Side-chain swaps in a nanobody against a putative pterin-4-alpha-carbinolamine dehydratase

The target was a putative pterin-4-alpha-carbinolamine dehydratase from Pseudomonadota.

Target sequence: MVDTSAEDTIAPPLTLRHCRPRAREAALSAEMIAVLLEELPEWRVEGGVLTRLFAFGDYRETIAFVNASAWISQREDHHPELHVGYNRCQVQYVTHEVGGLSENDFICAAMLDALLARG

Starting nanobody, numbered sequentially along the chain: EVQLVESGGGLVQPGGSLRLSCAASGFTSRIAITAWFRQAPGKEREGVSGILANVGITYYADSVKGRFTISSDNAKNTVYLQMNSLRPEDTAVYYCARQAYATGMTLATEYYDYWGKGTLVTVSS

In silico complex, binder last:
Amino acid sequence: MVDTSAEDTIAPPLTLRHCRPRAREAALSAEMIAVLLEELPEWRVEGGVLTRLFAFGDYRETIAFVNASAWISQREDHHPELHVGYNRCQVQYVTHEVGGLSENDFICAAMLDALLARG
Amino acid sequence: EVQLVESGGGLVQPGGSLRLSCAASGFTSRIAITAWFRQAPGKEREGVSGILANVGITYYADSVKGRFTISSDNAKNTVYLQMNSLRPEDTAVYYCARQAYATGMTLATEYYDYWGKGTLVTVSS
Repeated sequence: MVDTSAEDTIAPPLTLRHCRPRAREAALSAEMIAVLLEELPEWRVEGGVLTRLFAFGDYRETIAFVNASAWISQREDHHPELHVGYNRCQVQYVTHEVGGLSENDFICAAMLDALLARG
Repeated sequence: EVQLVESGGGLVQPGGSLRLSCAASGFTSRIAITAWFRQAPGKEREGVSGILANVGITYYADSVKGRFTISSDNAKNTVYLQMNSLRPEDTAVYYCARQAYATGMTLATEYYDYWGKGTLVTVSS
């Protein structure tokens, strides 16, 4: 008899989850990464890093995004590497304490996508 | 033309509740930091609560924490302030304000570029 206690129960959308310390946890498997990437179509994994290039109309919009993103990073205590140009920002997530990607990377990526959602 | 319009103010008894609304129109920026401020007679305008709308990050002045809740309905471009357990010292004109460039999550007035005309809240028996 198969026990499916948490069962394939509905996990909340990524933007409704919160990051947590991941010490002593394994990095996400390739299979789990593929599943989570389905929710993040503009993100990709390159060299073990979850990344997206955000594009803007000018430097003021770019810096506004950077500033707003910092509040997400501070609240979640999970921080990306940012590469900021005059009209673009490349965001890179990895979870060093697991030696790869964790759910934290995907939660924060989804929150950054949400910053730009039209209401 | 950009616009912020507050509503929901009125007269209420101590211990009562009111819900303020701030409807935004004409803004093209996708990142919205919106806050409520208030000004009581003879006092300086002070920050009450703010929100980074799309991701729901909120902050509150100590004097209202636990009693007031800020929220947003992004589909309606509207920010709300639910005010519970109202006290006479909450009497003020309440203003909605928005940052032009989303500089930071702060209740310092100089960071807010757009202001509504305000709505009066009176708490008295």

None of these binders was made or tested, so every structure and binding effect described here is a prediction.

The first step, A102L in the binder's CDR3, was predicted to be deleterious. The alanine had only grazed target A64 and N67, and with leucine the model could not place the nanobody reliably. The larger side chain may have had too little room against this target helix.

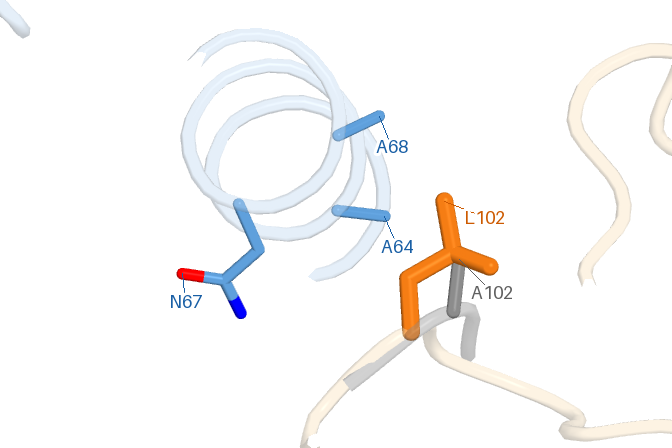
The A102L swap beside target A64, N67 and A68, with the old side chain in gray, the new one in orange and target residues in blue. Each close-up shows one of several predicted models, with close polar atoms joined by dashes; the text follows the consensus of the predictions, so the two can differ.

L52I, in CDR2, was disfavored by the calculation. The leucine had rested against target A68 and L115, whereas the isoleucine variant had no dependable binding arrangement. The two residues are alike in size and hydrophobicity, so shape probably mattered: isoleucine branches closer to the backbone and fills space differently.

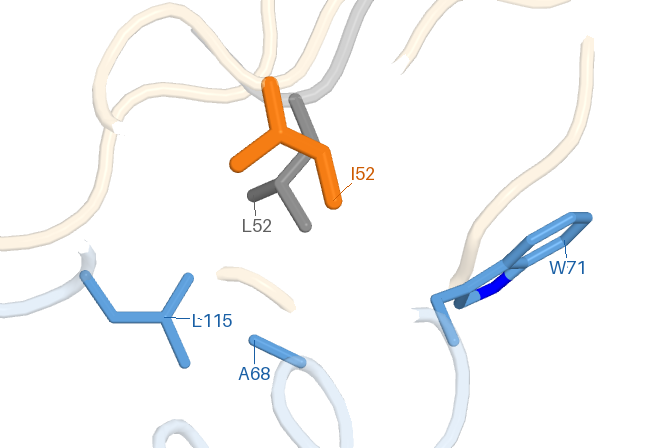
The L52I swap with target A68, W71 and L115.

With V55D, also in CDR2, the nanobody was less likely to bind, by the model. The valine had sat in a hydrophobic patch formed by target I72, M111, A114 and L115, and no convincing complex emerged with aspartate. Burying a carboxylate among such residues would strip away its water without supplying a polar partner, a likely reason for the loss.

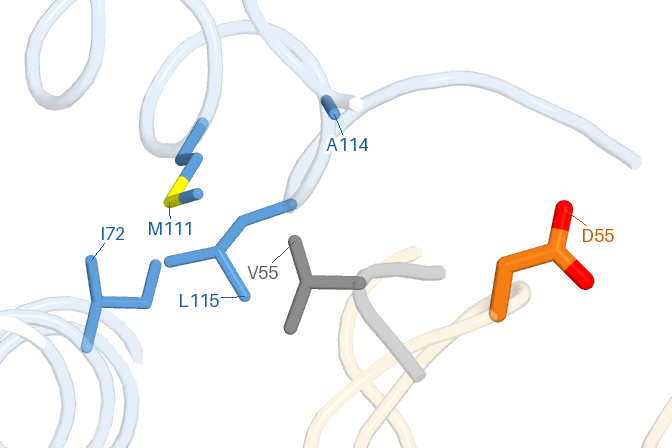
The V55D variant laid onto the earlier design's pose, with target I72, M111, A114 and L115.

The CDR1 swap R30V was predicted to be neutral. The arginine had lain against target R118, near the end of the chain, and valine met target L116 and A117 instead. One set of contacts apparently made up for the other, and the starting sequence remained the best design so far.

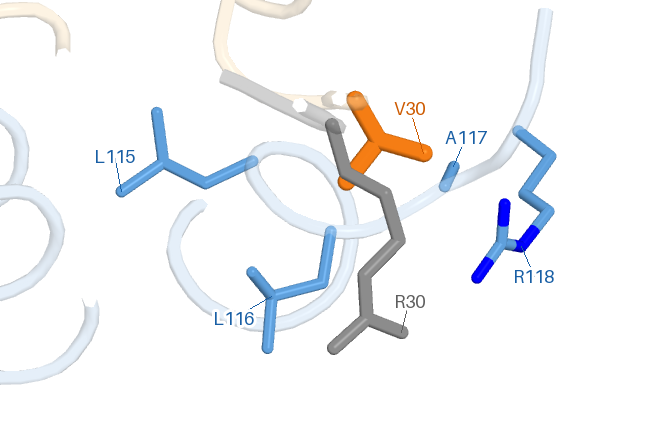
The R30V swap with target L115, L116, A117 and R118.

A102G left the modelled interface about as good as before and was not kept. Glycine brushed target A64 and N67 just as alanine had, while binder I31 picked up a contact with target L115. In this design, the alanine's methyl group seemed to contribute little.

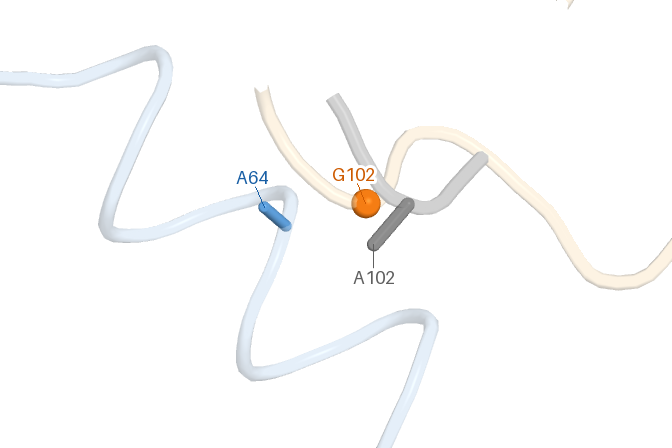
The A102G swap beside target A64.

At the same position, A102M was predicted to destabilize the complex. Alanine's light touch on target A64 and N67 gave way to an uncertain placement of the whole nanobody. Methionine is unbranched and more flexible than leucine, so its failure too suggested that bulk was the difficulty.

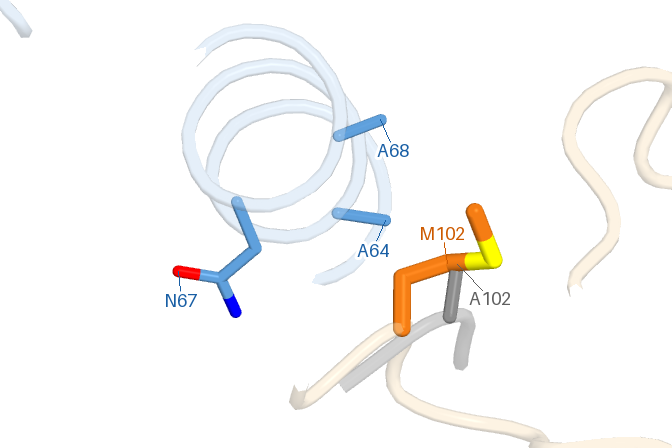
The A102M swap with target A64, N67 and A68.

The calculation was indifferent to T103Y, one residue further along CDR3. The threonine had a backbone hydrogen bond with target N67, while tyrosine only skimmed that residue. Binder I31 gained a contact with target L115, which may have offset the lost bond. The ring found no substantial surface to lie on, and threonine stayed.

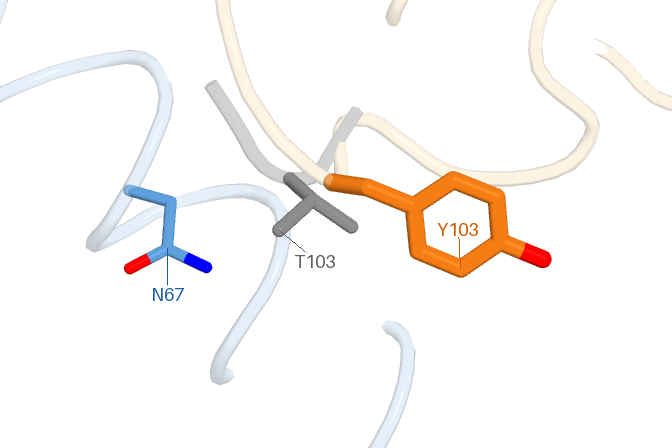
The T103Y swap beside target N67.

With I33V, in CDR1, the modelled interface improved. Isoleucine had made no consistent contact with the target, but the smaller valine settled against target W71, and binder A102 gained a backbone hydrogen bond with target N67. Removing one carbon may have let the binder's loops sit more snugly on the helix carrying both target residues. This variant became the best design so far.

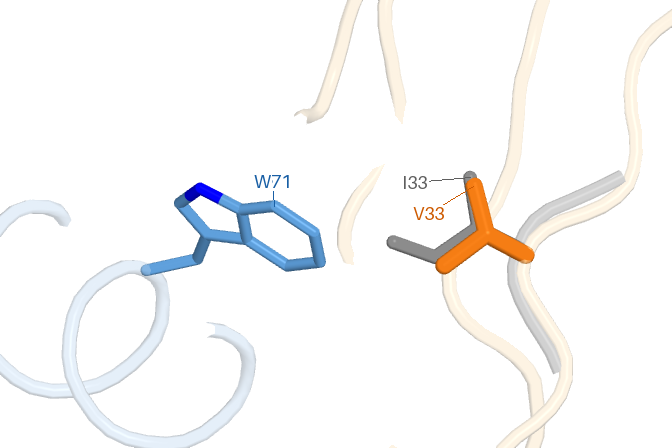
The I33V swap beside target W71.

A102I, made on that new background, was disfavored by the calculation. Alanine by now leaned on target W71 as well as making its backbone bond with target N67. Isoleucine kept the bond but pressed on target A64 and A68 instead of W71, and binder Y101 lost its contact with target A64. As with leucine and methionine, the position appeared to suit a small residue, and the new contacts did not make up for those given up.

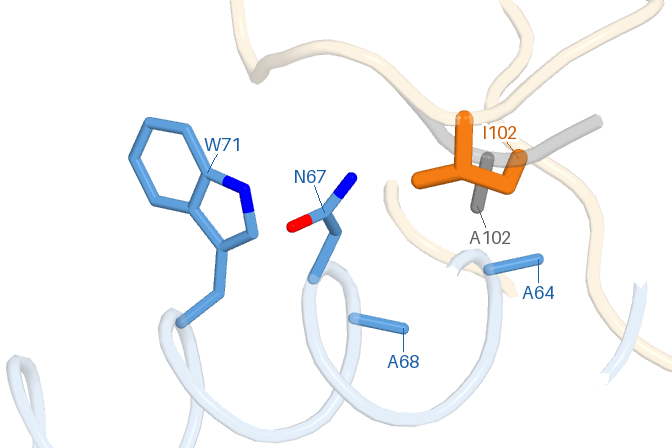
The A102I swap with target A64, N67, A68 and W71.

Y101H, in CDR3, was predicted to be deleterious. Tyrosine had spanned target R60 and A64. Histidine stayed against R60 and formed a hydrogen bond with it, but no longer reached A64, and the backbone bond between binder A102 and target N67 disappeared. The smaller ring may have supported the loop less well, at a cost greater than the new bond could repay.

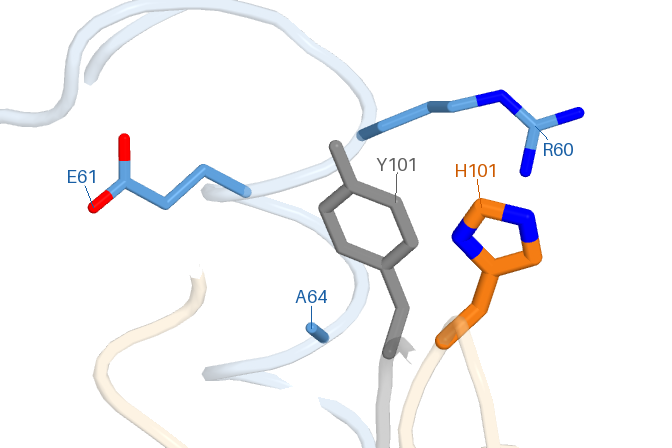
The Y101H swap with target R60, E61 and A64.

The next step, M105L in CDR3, was predicted to be beneficial. Both side chains lay against target W71. Elsewhere, binder V55 gained a backbone hydrogen bond with target R75, while packing was lost between binder N54 and target L115, binder V55 and target A114, and binder Y101 and target A64. These mixed changes did not clearly explain the gain, though leucine has less flexibility to give up than methionine when it settles on a tryptophan ring. The swap was carried forward with I33V.

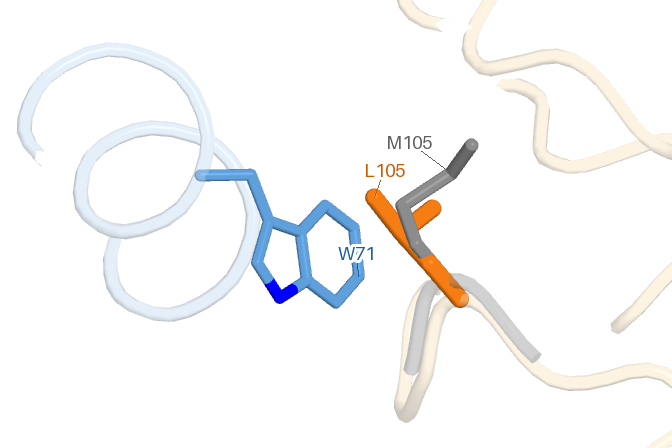
The M105L swap beside target W71.

A100G, also in CDR3, made binding less likely, by the model. Neither residue had a lasting contact with the target, and binder I31 and V55 gained contacts with target L115 and A114, respectively, so the contacts did not account for the result. Glycine may have loosened the loop, making its bound shape more costly to adopt.

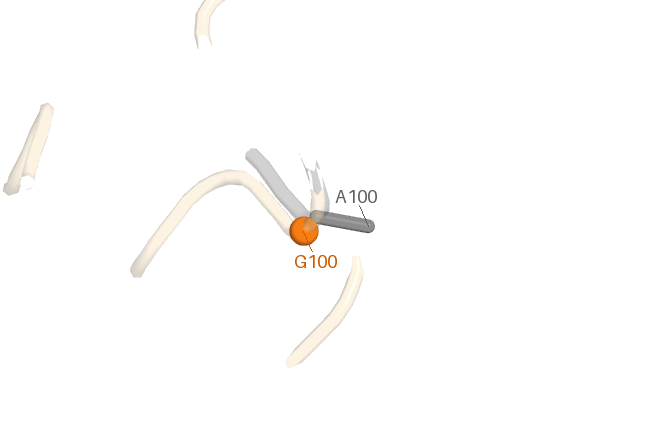
The A100G swap, with no target residue near enough to be drawn.

The calculation favored G104A, in the same loop. Glycine and alanine each made only glancing contact with target W71, and no change in contacts explained the difference. Alanine allows fewer backbone conformations and may have steadied CDR3. The best design so far now carried I33V, M105L and G104A.

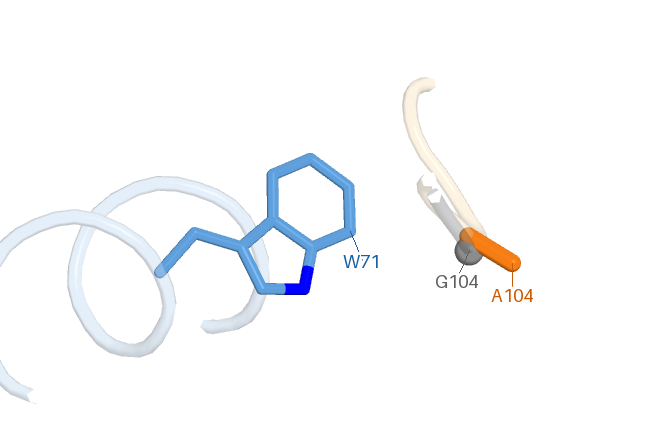
The G104A swap beside target W71.

Y101Q was predicted to destabilize the complex severely. In the best design so far, the tyrosine lay across target R60 and E61, and glutamine held on to R60 alone. Binder L52 also lost its contact with target A68, and binder A102 its backbone bond with target N67. A flexible polar chain seemed a poor substitute for a broad ring, with effects reaching as far as CDR2.

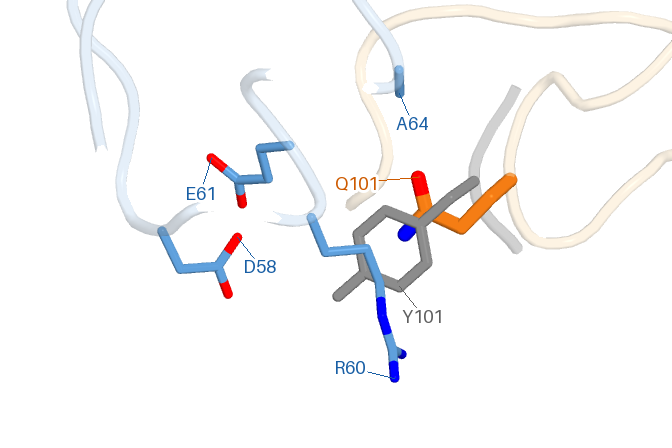
The Y101Q swap with target D58, R60, E61 and A64.

With N54I, in CDR2, the modelled interface deteriorated. Asparagine had hydrogen bonded to the backbone of target A114, L115 and A117, where a helix ends and a loop begins. Isoleucine offered only nonpolar contact with A114 and A117. The end of a helix exposes backbone carbonyls that an amide can satisfy and a hydrocarbon cannot, which probably gave asparagine its advantage.

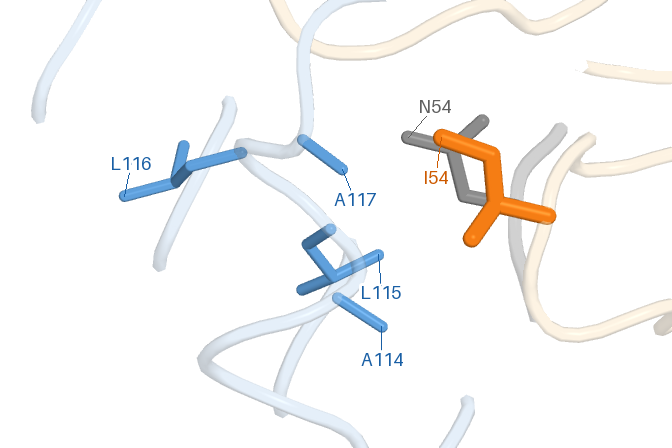
The N54I swap with target A114, L115, A117 and the intervening L116.

A104T, in CDR3, was predicted to be deleterious. Threonine, like alanine, hardly met target W71, so the contacts offered no explanation. Its branched, polar side chain may have suited the local shape of the loop less well, and alanine was retained.

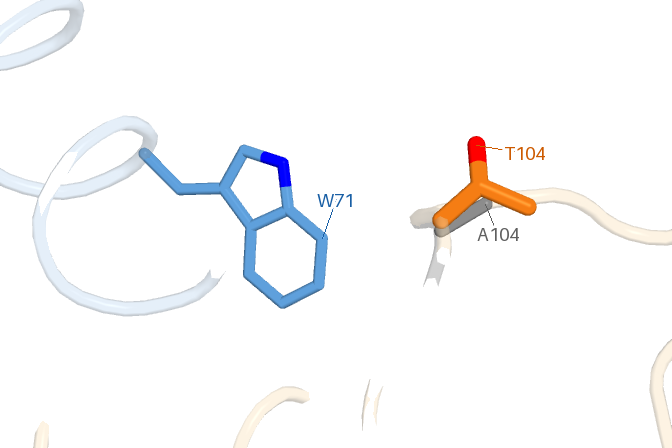
The A104T swap beside target W71.

Y101T left the nanobody far less likely to bind, by the model. Threonine kept tyrosine's contact with target R60 but not the one with target E61, and binder V55 parted from target M111. Histidine, the only aromatic replacement tried, had cost less than glutamine or threonine, although on an earlier background. That pattern suggested that a large, flat ring mattered here.

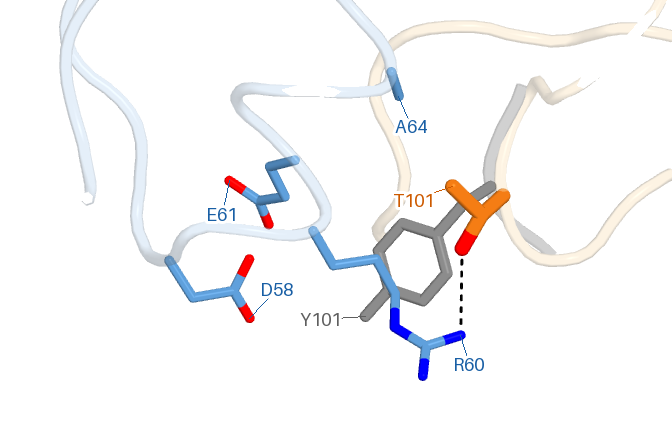
The Y101T swap with target D58, R60, E61 and A64.

The best design overall combined I33V, G104A and M105L, and the calculation favored it by a wide margin over the starting nanobody. Its interface was predicted with confidence.

Final sequence: EVQLVESGGGLVQPGGSLRLSCAASGFTSRIAVTAWFRQAPGKEREGVSGILANVGITYYADSVKGRFTISSDNAKNTVYLQMNSLRPEDTAVYYCARQAYATALTLATEYYDYWGKGTLVTVSS

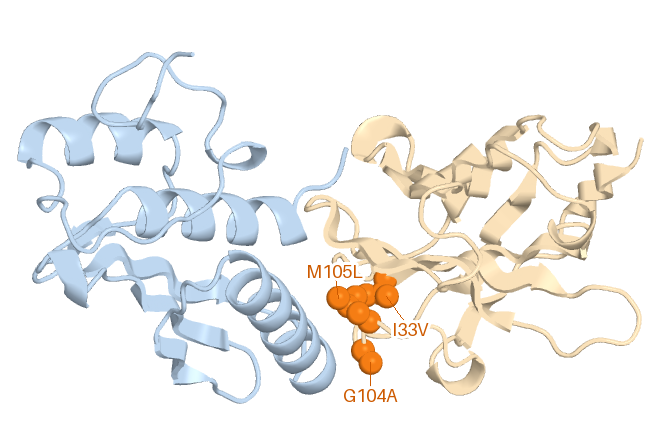
The whole final complex, with the target in pale blue, the binder in pale orange and the side chains that differ from the start as orange spheres.

For this target, the predictions favored a binder that covered a largely hydrophobic helical surface with well-fitted aliphatic side chains. Target W71 was central, surrounded by binder V33, L52, I57, A102 and L105. Binder I31 covered target F65, A68 and L116, while binder V55 met target I72, M111 and L115. Fine differences of shape counted: in the binder, valine was preferred to isoleucine at 33, leucine to isoleucine at 52, and leucine to methionine at 105.

Around that surface, the model favored binder N54, whose amide bonded to the backbone at the end of a target helix, and binder Y101, which lay on target R60 and E61. Backbone hydrogen bonds also joined binder T28, V55 and A102 to target R118, R75 and N67, respectively. CDR3 did best with alanine at 100 and 104 and a small residue at 102, while binder positions 30 and 103 each tolerated the one alternative tried.

The predictions argued against bulk at binder position 102, a negative charge at 55, a hydrophobic replacement for the amide at 54, glycine at 100, and glycine or threonine at 104. They argued most strongly against giving up the aromatic ring at 101.